# Substitutions in an antibody Fv directed against a bacterial STAS domain

The surface covered by the binder was a largely polar patch of a bacterial STAS domain-containing protein, formed by the ends of two helices and the loops that follow them. The binder was an antibody Fv with a heavy chain (HC) and a light chain (LC).

Target sequence: MLKITTHADLERVTLELEGRVTGPWVEELKACWQRAASGNQQVGVILKEVTFVDEAGRKLLADMYRQRVTLAGAGCMTKAIIEEIIRGENLWRHISKK

Starting design: VH: EVQLQQPGPVLVKPGPSVKISCKASGFTITDYYIHWVKQSHGKSLEWIGLVDPYFDETYYNQQFKGKATLTVDTSSSTAYMDLNSLTSEDSAVYYCTRNRLRLSLFDVWGTGTTVTVSS VL: QIVLTQSPALMAASPGEKVTITCSVSSSSRFSYVHWYQQKSETSPKPWIYGTSNLASGVPVRFSGSGSGTSYSLTISSMEAEDAATYYCQQNYGDTATFGGGTKLEIK

Modelled complex:
Amino acid sequence: MLKITTHADLERVTLELEGRVTGPWVEELKACWQRAASGNQQVGVILKEVTFVDEAGRKLLADMYRQRVTLAGAGCMTKAIIEEIIRGENLWRHISKK
Amino acid sequence: EVQLQQPGPVLVKPGPSVKISCKASGFTITDYYIHWVKQSHGKSLEWIGLVDPYFDETYYNQQFKGKATLTVDTSSSTAYMDLNSLTSEDSAVYYCTRNRLRLSLFDVWGTGTTVTVSS
Amino acid sequence: QIVLTQSPALMAASPGEKVTITCSVSSSSRFSYVHWYQQKSETSPKPWIYGTSNLASGVPVRFSGSGSGTSYSLTISSMEAEDAATYYCQQNYGDTATFGGGTKLEIK
């Protein structure tokens, strides 16, 4: 189960995540993000109390990162997940350019 | 003030190429995608492609692959479109425009560059 | 290949009339939305409506947008002379984008 809370102002939209980013909840997050991405506000995702992210969830977060969505974690585990995603995207970029 | 500055009208002969600039001012170009759009006289808008100045990537409408080349020079905050092998069918107004996210609104448009290819 | 079909291609309206312009998408998901642009003669397109229903900055409240799936519309509740323009719907798909053919709206 994943809880998504949306905070919006004139300059940014923030999606706060709590729970598990798995299964059908990955599609729910994707829909929320696509709606938030229709304007040119900055978009951020905060993994506030996220305990697990599956492969599909990691791919979605990586896609957001490549589109300049800011990713932030509230604790050590979520920060480690985000660092793995960012590191993987940088590595992928090097391989793809060769 | 946020702007995308394009050159004025150009008249060119069939065969060679033309390179159109799109200079960004009032914003950091690497925060946005730059798109190019063709509008033939009396016709609708055709999306040509985009450049991502941050990851240095380009994506093209299949119909414009081989015709258009999109580049960006981040040091001068300028995007470029090169049209090769010019024919009369390339006569159009060409716009650059930007968005922040792949799915988002094109919020700022250049003033357009009219390209006229005449024999 | 996704095609956006606008209807009508051309129409005219008197001041005060309600105007509805449609945009049909040949194939779409339930989470799709469209953007709308206004273009007047010899000027660049202007952002008008985004995410189906959100008005861009400076757009009069007499404009509205709605729709979902494969059917979207732009509505003017009461036509004004300054609303005469060509309106384009548009969608982005990540690595590609598509415009509708446009609807030219004239004042009677």

Numbering runs sequentially along each chain rather than by an antibody scheme, and residues without an HC or LC label belong to the target. At the outset, CDR-H3 lay along Q34, A37, S38, N40 and Q67, while HC D52 and HC E57 formed salt bridges with R68 and R66. The light chain covered the helix from A31 to G39.

All structures and outcomes were computed from models of the interface, and none was measured. Each mutant was built on, and compared with, the best design so far, termed the template.

## 1. HC R102L, S104Q and L105T

HC R102L, S104Q and L105T together were expected to weaken the complex greatly. In the template, these CDR-H3 residues had hydrogen-bonded to Q67, S38 and N40. The mutant could not be placed reliably on the target, and no single substitution could be blamed.

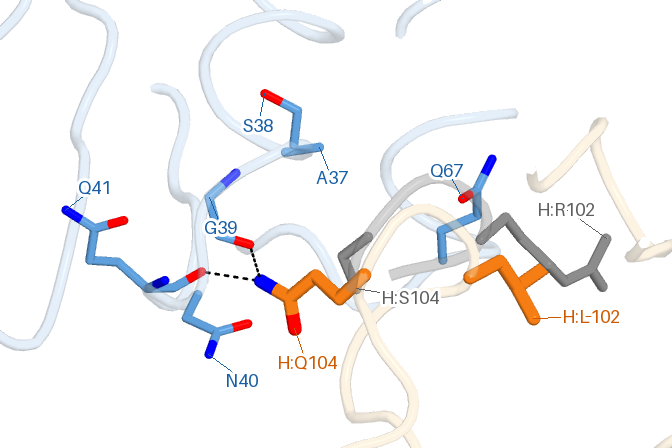
HC S104Q and R102L near S38, N40 and Q67, with old side chains in gray, new ones in orange and target residues in blue. The close-ups each come from a single predicted structure, whose polar contacts are dashed; only those that persist from model to model count as bonds in the text.

## 2. HC R100T

With HC R100T, the predicted hold on the target was far looser. The CDR-H3 arginine had lain against N40 and Q42, its backbone bonding to N40. No dependable binding mode remained, suggesting that a short, branched side chain could not replace its reach.

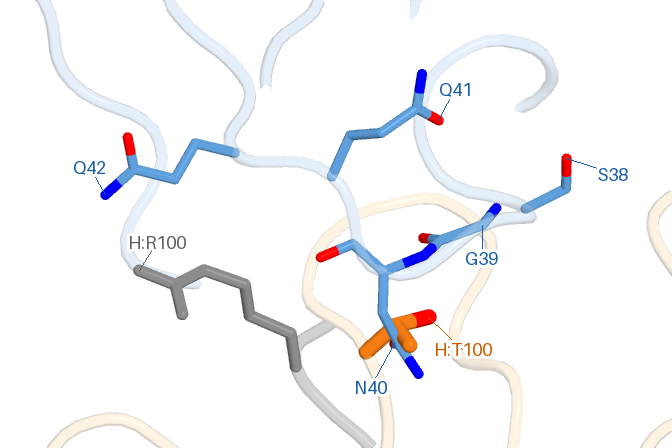
HC R100T laid onto the template's pose, near N40, Q41 and Q42.

## 3. HC S104T

HC S104T yielded a much looser predicted binder. The serine had sat against S38 and hydrogen-bonded to N40, whereas the mutant's placement was uncertain. Since threonine retains the hydroxyl, its extra methyl group probably crowded the site or disturbed the loop.

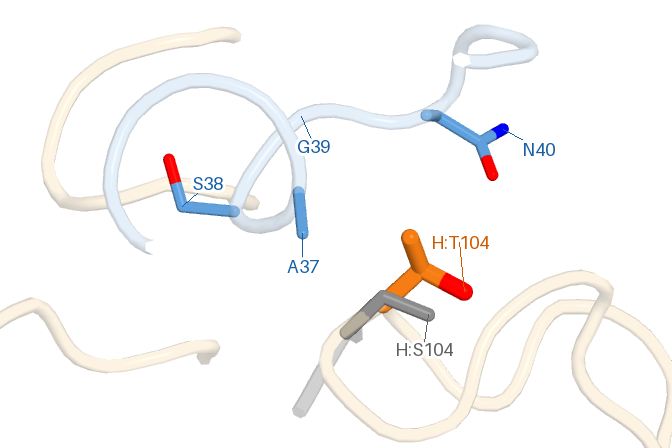
HC S104T beside A37, S38, G39 and N40.

## 4. HC Y33F, HC L105P and LC Y50N

For HC Y33F, HC L105P and LC Y50N, predicted binding improved. In CDR-H1, phenylalanine touched Q67 as well as R68. The proline rested against N40, giving up leucine's backbone bonds to S38 and N40, and the smaller LC framework residue only grazed the target. HC Y54 also gained a hydrogen bond to N90. The benefit could not be apportioned, and all three substitutions entered the template.

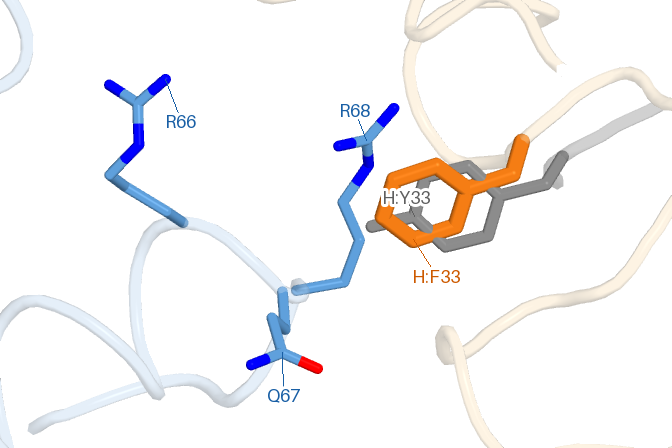
HC Y33F beside R66, Q67 and R68.

## 5. HC L103F

HC L103F left modelled engagement comparable to the template's. Both CDR-H3 side chains lay against W33, Q34 and A37, so this site appeared to accept either hydrophobic shape. A new backbone bond between LC G51 and S38 brought no evident advantage, and the substitution was not retained.

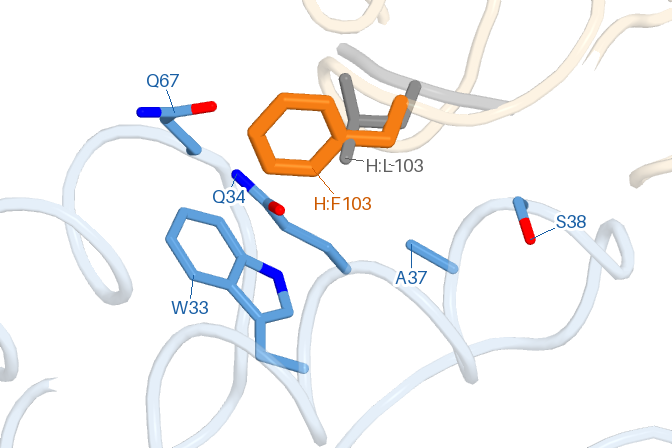
HC L103F beside W33, Q34 and A37.

## 6. HC L101G

HC L101G was expected to strengthen the complex. Leucine had contacted A37, V43 and R68, while glycine merely brushed Q67. Its neighbour HC R100, however, gained hydrogen bonds to N40 and its backbone. Removing the side chain may have let CDR-H3 settle more favorably, and this mutant became the template.

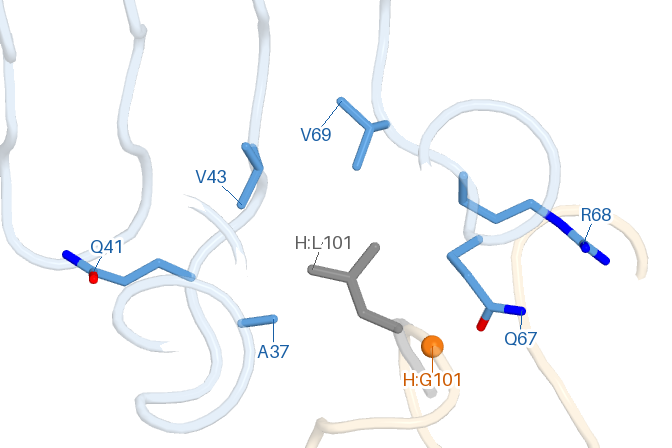
HC L101G near A37, V43, Q67 and R68.

## 7. HC T30V

After HC T30V, the predicted hold was neither tighter nor looser. This CDR-H1 position bonded to R68 through its backbone, which valine did equally, so the hydroxyl seemed dispensable. The template was unchanged.

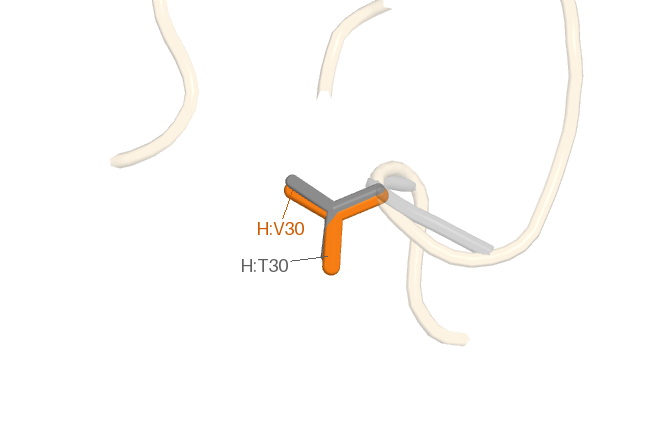
HC T30V, with no target residue close enough to be drawn.

## 8. HC Y54E, HC R100S and LC H35Y

Combining HC Y54E, HC R100S and LC H35Y gave a far looser predicted binder. The original residues had engaged N90 and R93, N40, and S38, respectively. No trustworthy complex emerged. Shortening HC R100 was a plausible contributor, given mutant 2, but was not isolated here.

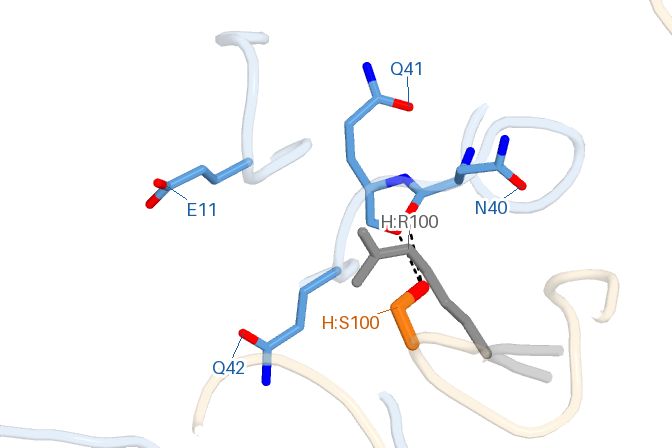
HC R100S near N40, Q41 and Q42.

## 9. HC L103F, HC D107H and LC V34L

With HC L103F, HC D107H and LC V34L, computed binding got better. Phenylalanine again covered W33, Q34 and A37. At the end of CDR-H3, histidine lay against N40, replacing aspartate's hydrogen bond, and HC R100 reached Q41 while bonding only to the backbone of N40. LC position 34 made no persistent contact either way. HC L103F had been neutral on an earlier template, so the gain may have come from its partners or the changed context. All three were carried forward.

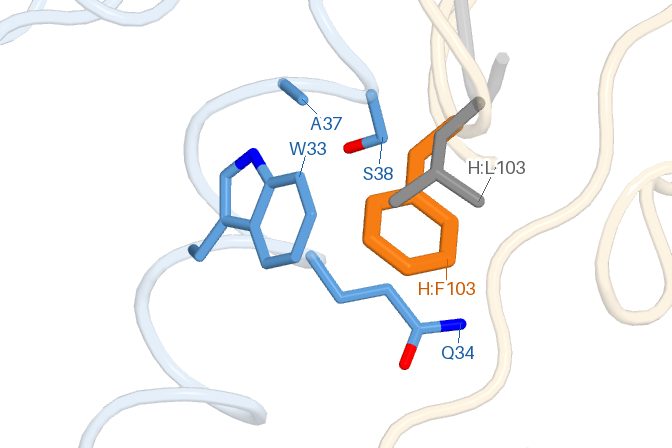
HC L103F against W33, Q34, A37 and S38.

## 10. HC R100S, LC Y33N and LC N50D

HC R100S, LC Y33N and LC N50D reduced predicted engagement. The serine lost arginine's contacts with N40 and Q41, and HC P105 also left N40. In CDR-L1, asparagine hydrogen-bonded to S38 but no longer touched R35, while the aspartate only skimmed S38. A weakened grip around N40 was a plausible cause.

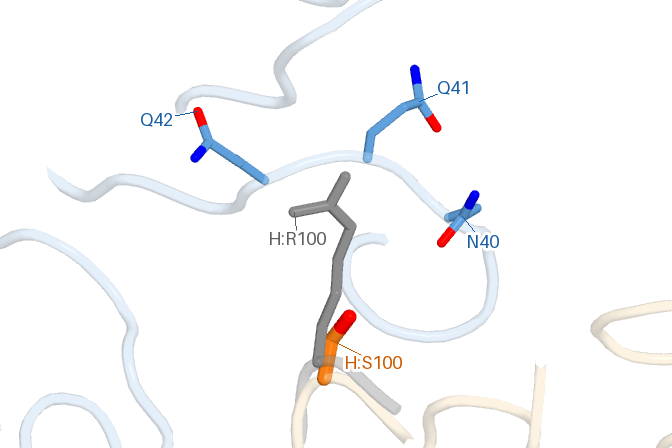
HC R100S beside N40, Q41 and Q42.

## 11. LC Y33N

LC Y33N alone was expected to leave the complex about as stable as before. A hydrogen bond to S38 replaced the ring's contacts with Q34, R35 and S38, apparently an even exchange. The loss in mutant 10 therefore more likely involved its other substitutions. The template kept tyrosine.

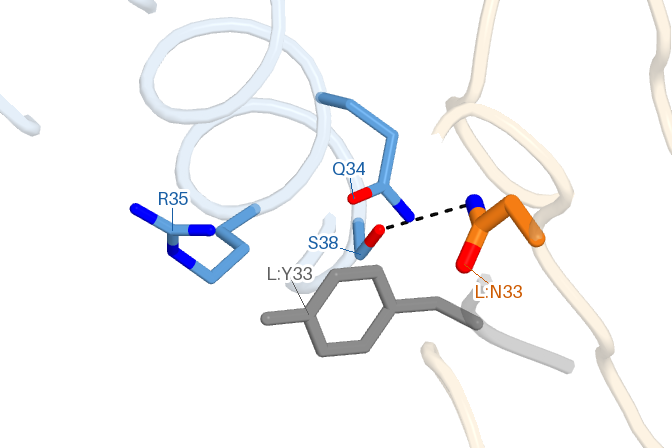
LC Y33N beside Q34, R35 and S38.

## 12. HC R102S, HC P105E and LC Y33L

Under HC R102S, HC P105E and LC Y33L, the modelled hold loosened. Serine still bonded to Q67 but could not reproduce arginine's salt bridge with D63. Glutamate exchanged proline's N40 contact for a backbone bond to S38, and leucine touched only Q34. HC S104 also lost its bond to the A37 backbone. Either polar loss could have contributed.

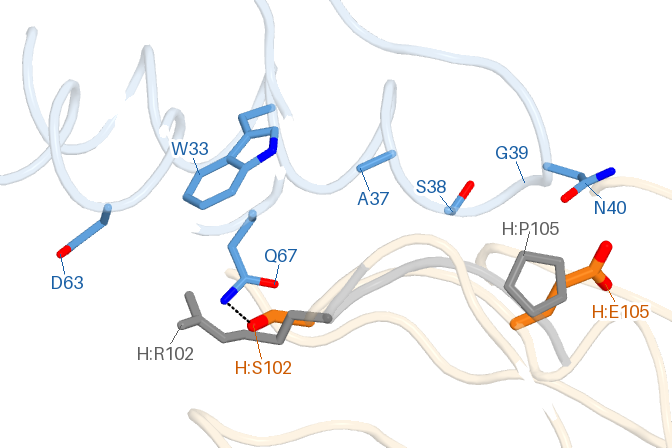
HC R102S and P105E near S38, N40, D63 and Q67.

## 13. HC F55I, F103Y and H107R

HC F55I, F103Y and H107R yielded a looser predicted binder. In CDR-H2, phenylalanine had spanned Y65, R66, E89 and R93, but isoleucine reached only R93, and HC Y54 lost its bond to N90. The new tyrosine added a hydrogen bond to Q34, and arginine stayed against N40. The reduced CDR-H2 coverage was thus the likeliest explanation.

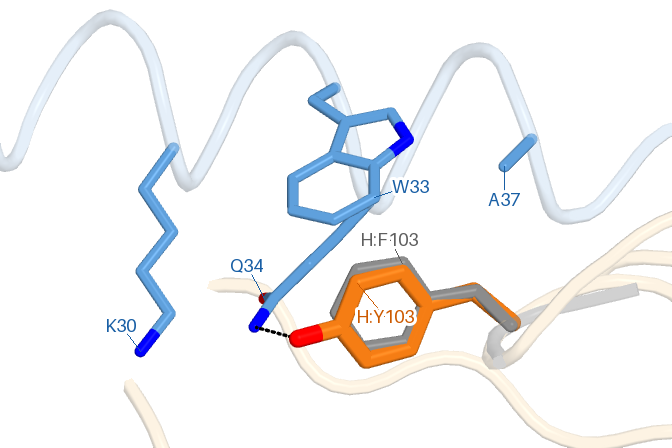
HC F103Y near K30, W33, Q34 and A37.

## 14. HC F33R, R100L and S104M

For HC F33R, R100L and S104M, predicted binding became much worse. The replaced residues had contacted Q67 and R68, N40 and Q41, and A37, respectively, and the mutant had no credible placement. Two of these positions had already proved sensitive individually, and the new arginine may also have been repelled by R68.

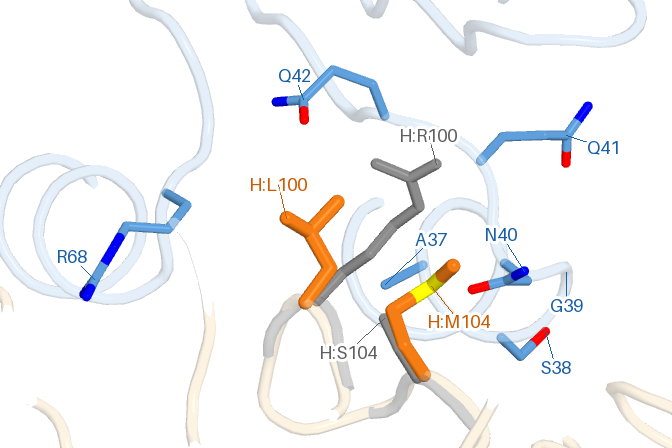
HC R100L and S104M laid onto the template's pose, near A37, N40 and Q41.

## 15. HC F33Y, HC F103L and LC N50Y

HC F33Y, HC F103L and LC N50Y, all reversions to starting residues, sharply reduced modelled engagement. The HC tyrosine lost Q67, the leucine lost W33, and the LC tyrosine rested on G39. CDR-H2 also shed contacts with E89 and N90. The template's residues appeared valuable as a group, although their separate shares remained unknown.

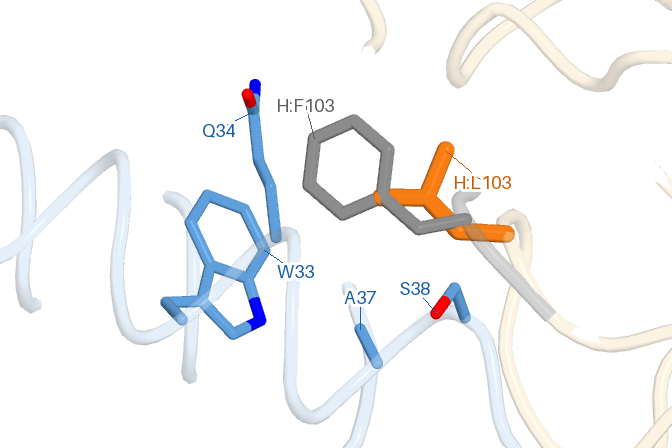
HC F103L beside W33, Q34 and A37.

## 16. HC Y54P, HC F103S and LC R30F

HC Y54P, HC F103S and LC R30F were expected to weaken the complex severely. The binder shifted, with proline meeting R68 instead of N90 and R93, and HC F55 leaving Y65, R66 and E89. Serine kept W33 and bonded to Q67 but lost Q34 and A37. The new LC phenylalanine reached E27, K30 and L60, apparently without compensating, and HC R102 came close to the like-charged R66.

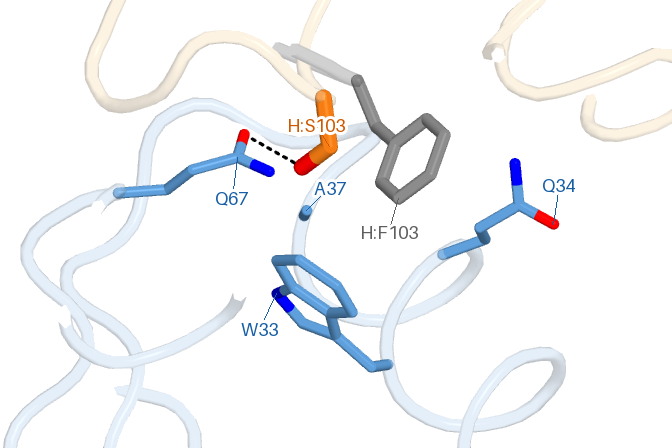
HC F103S near W33, Q34, A37 and Q67.

## 17. LC S29I

With LC S29I, the predicted hold was looser. Neither CDR-L1 residue touched the target consistently, so direct contacts did not explain the result. An indirect effect was possible, since LC F31 left A31 and LC G51 lost its backbone bond to S38.

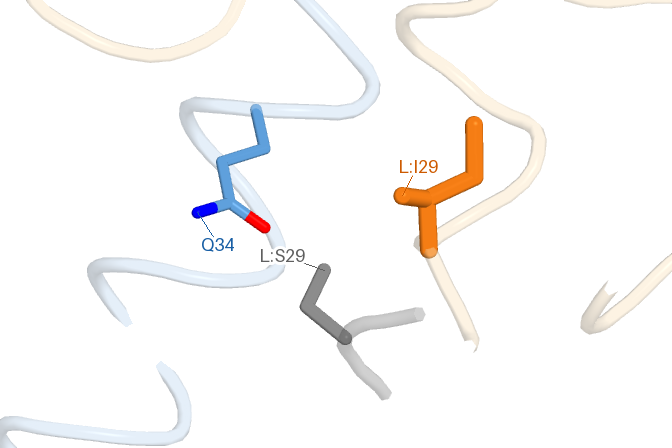
LC S29I, shown with Q34.

## 18. HC F33Q, LC F31M and LC N50H

HC F33Q, LC F31M and LC N50H produced a looser predicted binder. Glutamine hydrogen-bonded to Q67 but lost the ring's contact with R68, and methionine abandoned A31 and Q34. Histidine bonded to the G39 backbone, while the salt bridge between HC R102 and D63 disappeared. The new hydrogen bonds seemingly did not offset these losses.

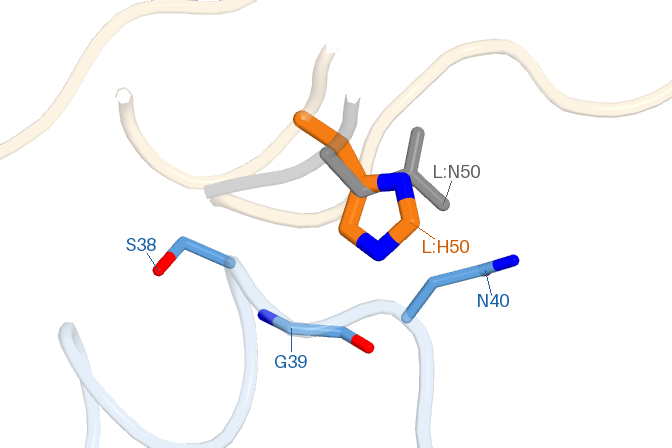
LC N50H beside S38, G39 and N40.

## The resulting design

Mutant 9 was the best overall, with a confidently modelled interface and far better predicted binding than the starting design. It carried HC Y33F, L101G, L103F, L105P and D107H, together with LC V34L and Y50N.

Final design: VH: EVQLQQPGPVLVKPGPSVKISCKASGFTITDYFIHWVKQSHGKSLEWIGLVDPYFDETYYNQQFKGKATLTVDTSSSTAYMDLNSLTSEDSAVYYCTRNRGRFSPFHVWGTGTTVTVSS VL: QIVLTQSPALMAASPGEKVTITCSVSSSSRFSYLHWYQQKSETSPKPWINGTSNLASGVPVRFSGSGSGTSYSLTISSMEAEDAATYYCQQNYGDTATFGGGTKLEIK

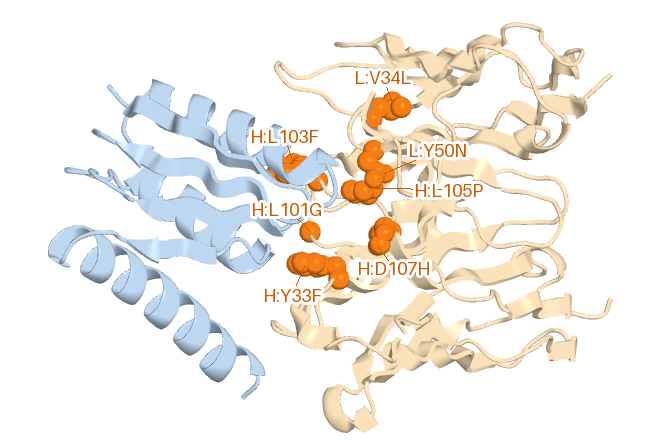
The final complex, with the target in pale blue, the binder in pale orange and side chains that differ from the start as orange spheres.

## What the predictions favored

CDR-H3 carried the centre of the interface. The clearest preferences, each supported by a single substitution, were for a long polar arginine at HC 100 beside N40, glycine rather than leucine at HC 101, and a small serine at HC 104 near A37. Combined substitutions also pointed to HC R102 opposite D63 and Q67, a hydrophobic residue at HC 103 against W33, and HC P105 and H107 against N40.

Around this loop, the favored designs placed aromatic rings at HC 33, 54 and 55, over Q67, R68 and the surface from Y65 to R93. HC D52 and E57 complemented R68 and R66, although neither was varied. The light chain contributed LC F31 against the helix and a modest asparagine at LC 50, while HC 30 and LC 33 each tolerated a replacement.

The predictions disfavored shortening HC R100, enlarging HC S104, and combinations that removed the CDR-H2 rings. Even a position without direct contact, such as LC 29, could not be assumed free to change.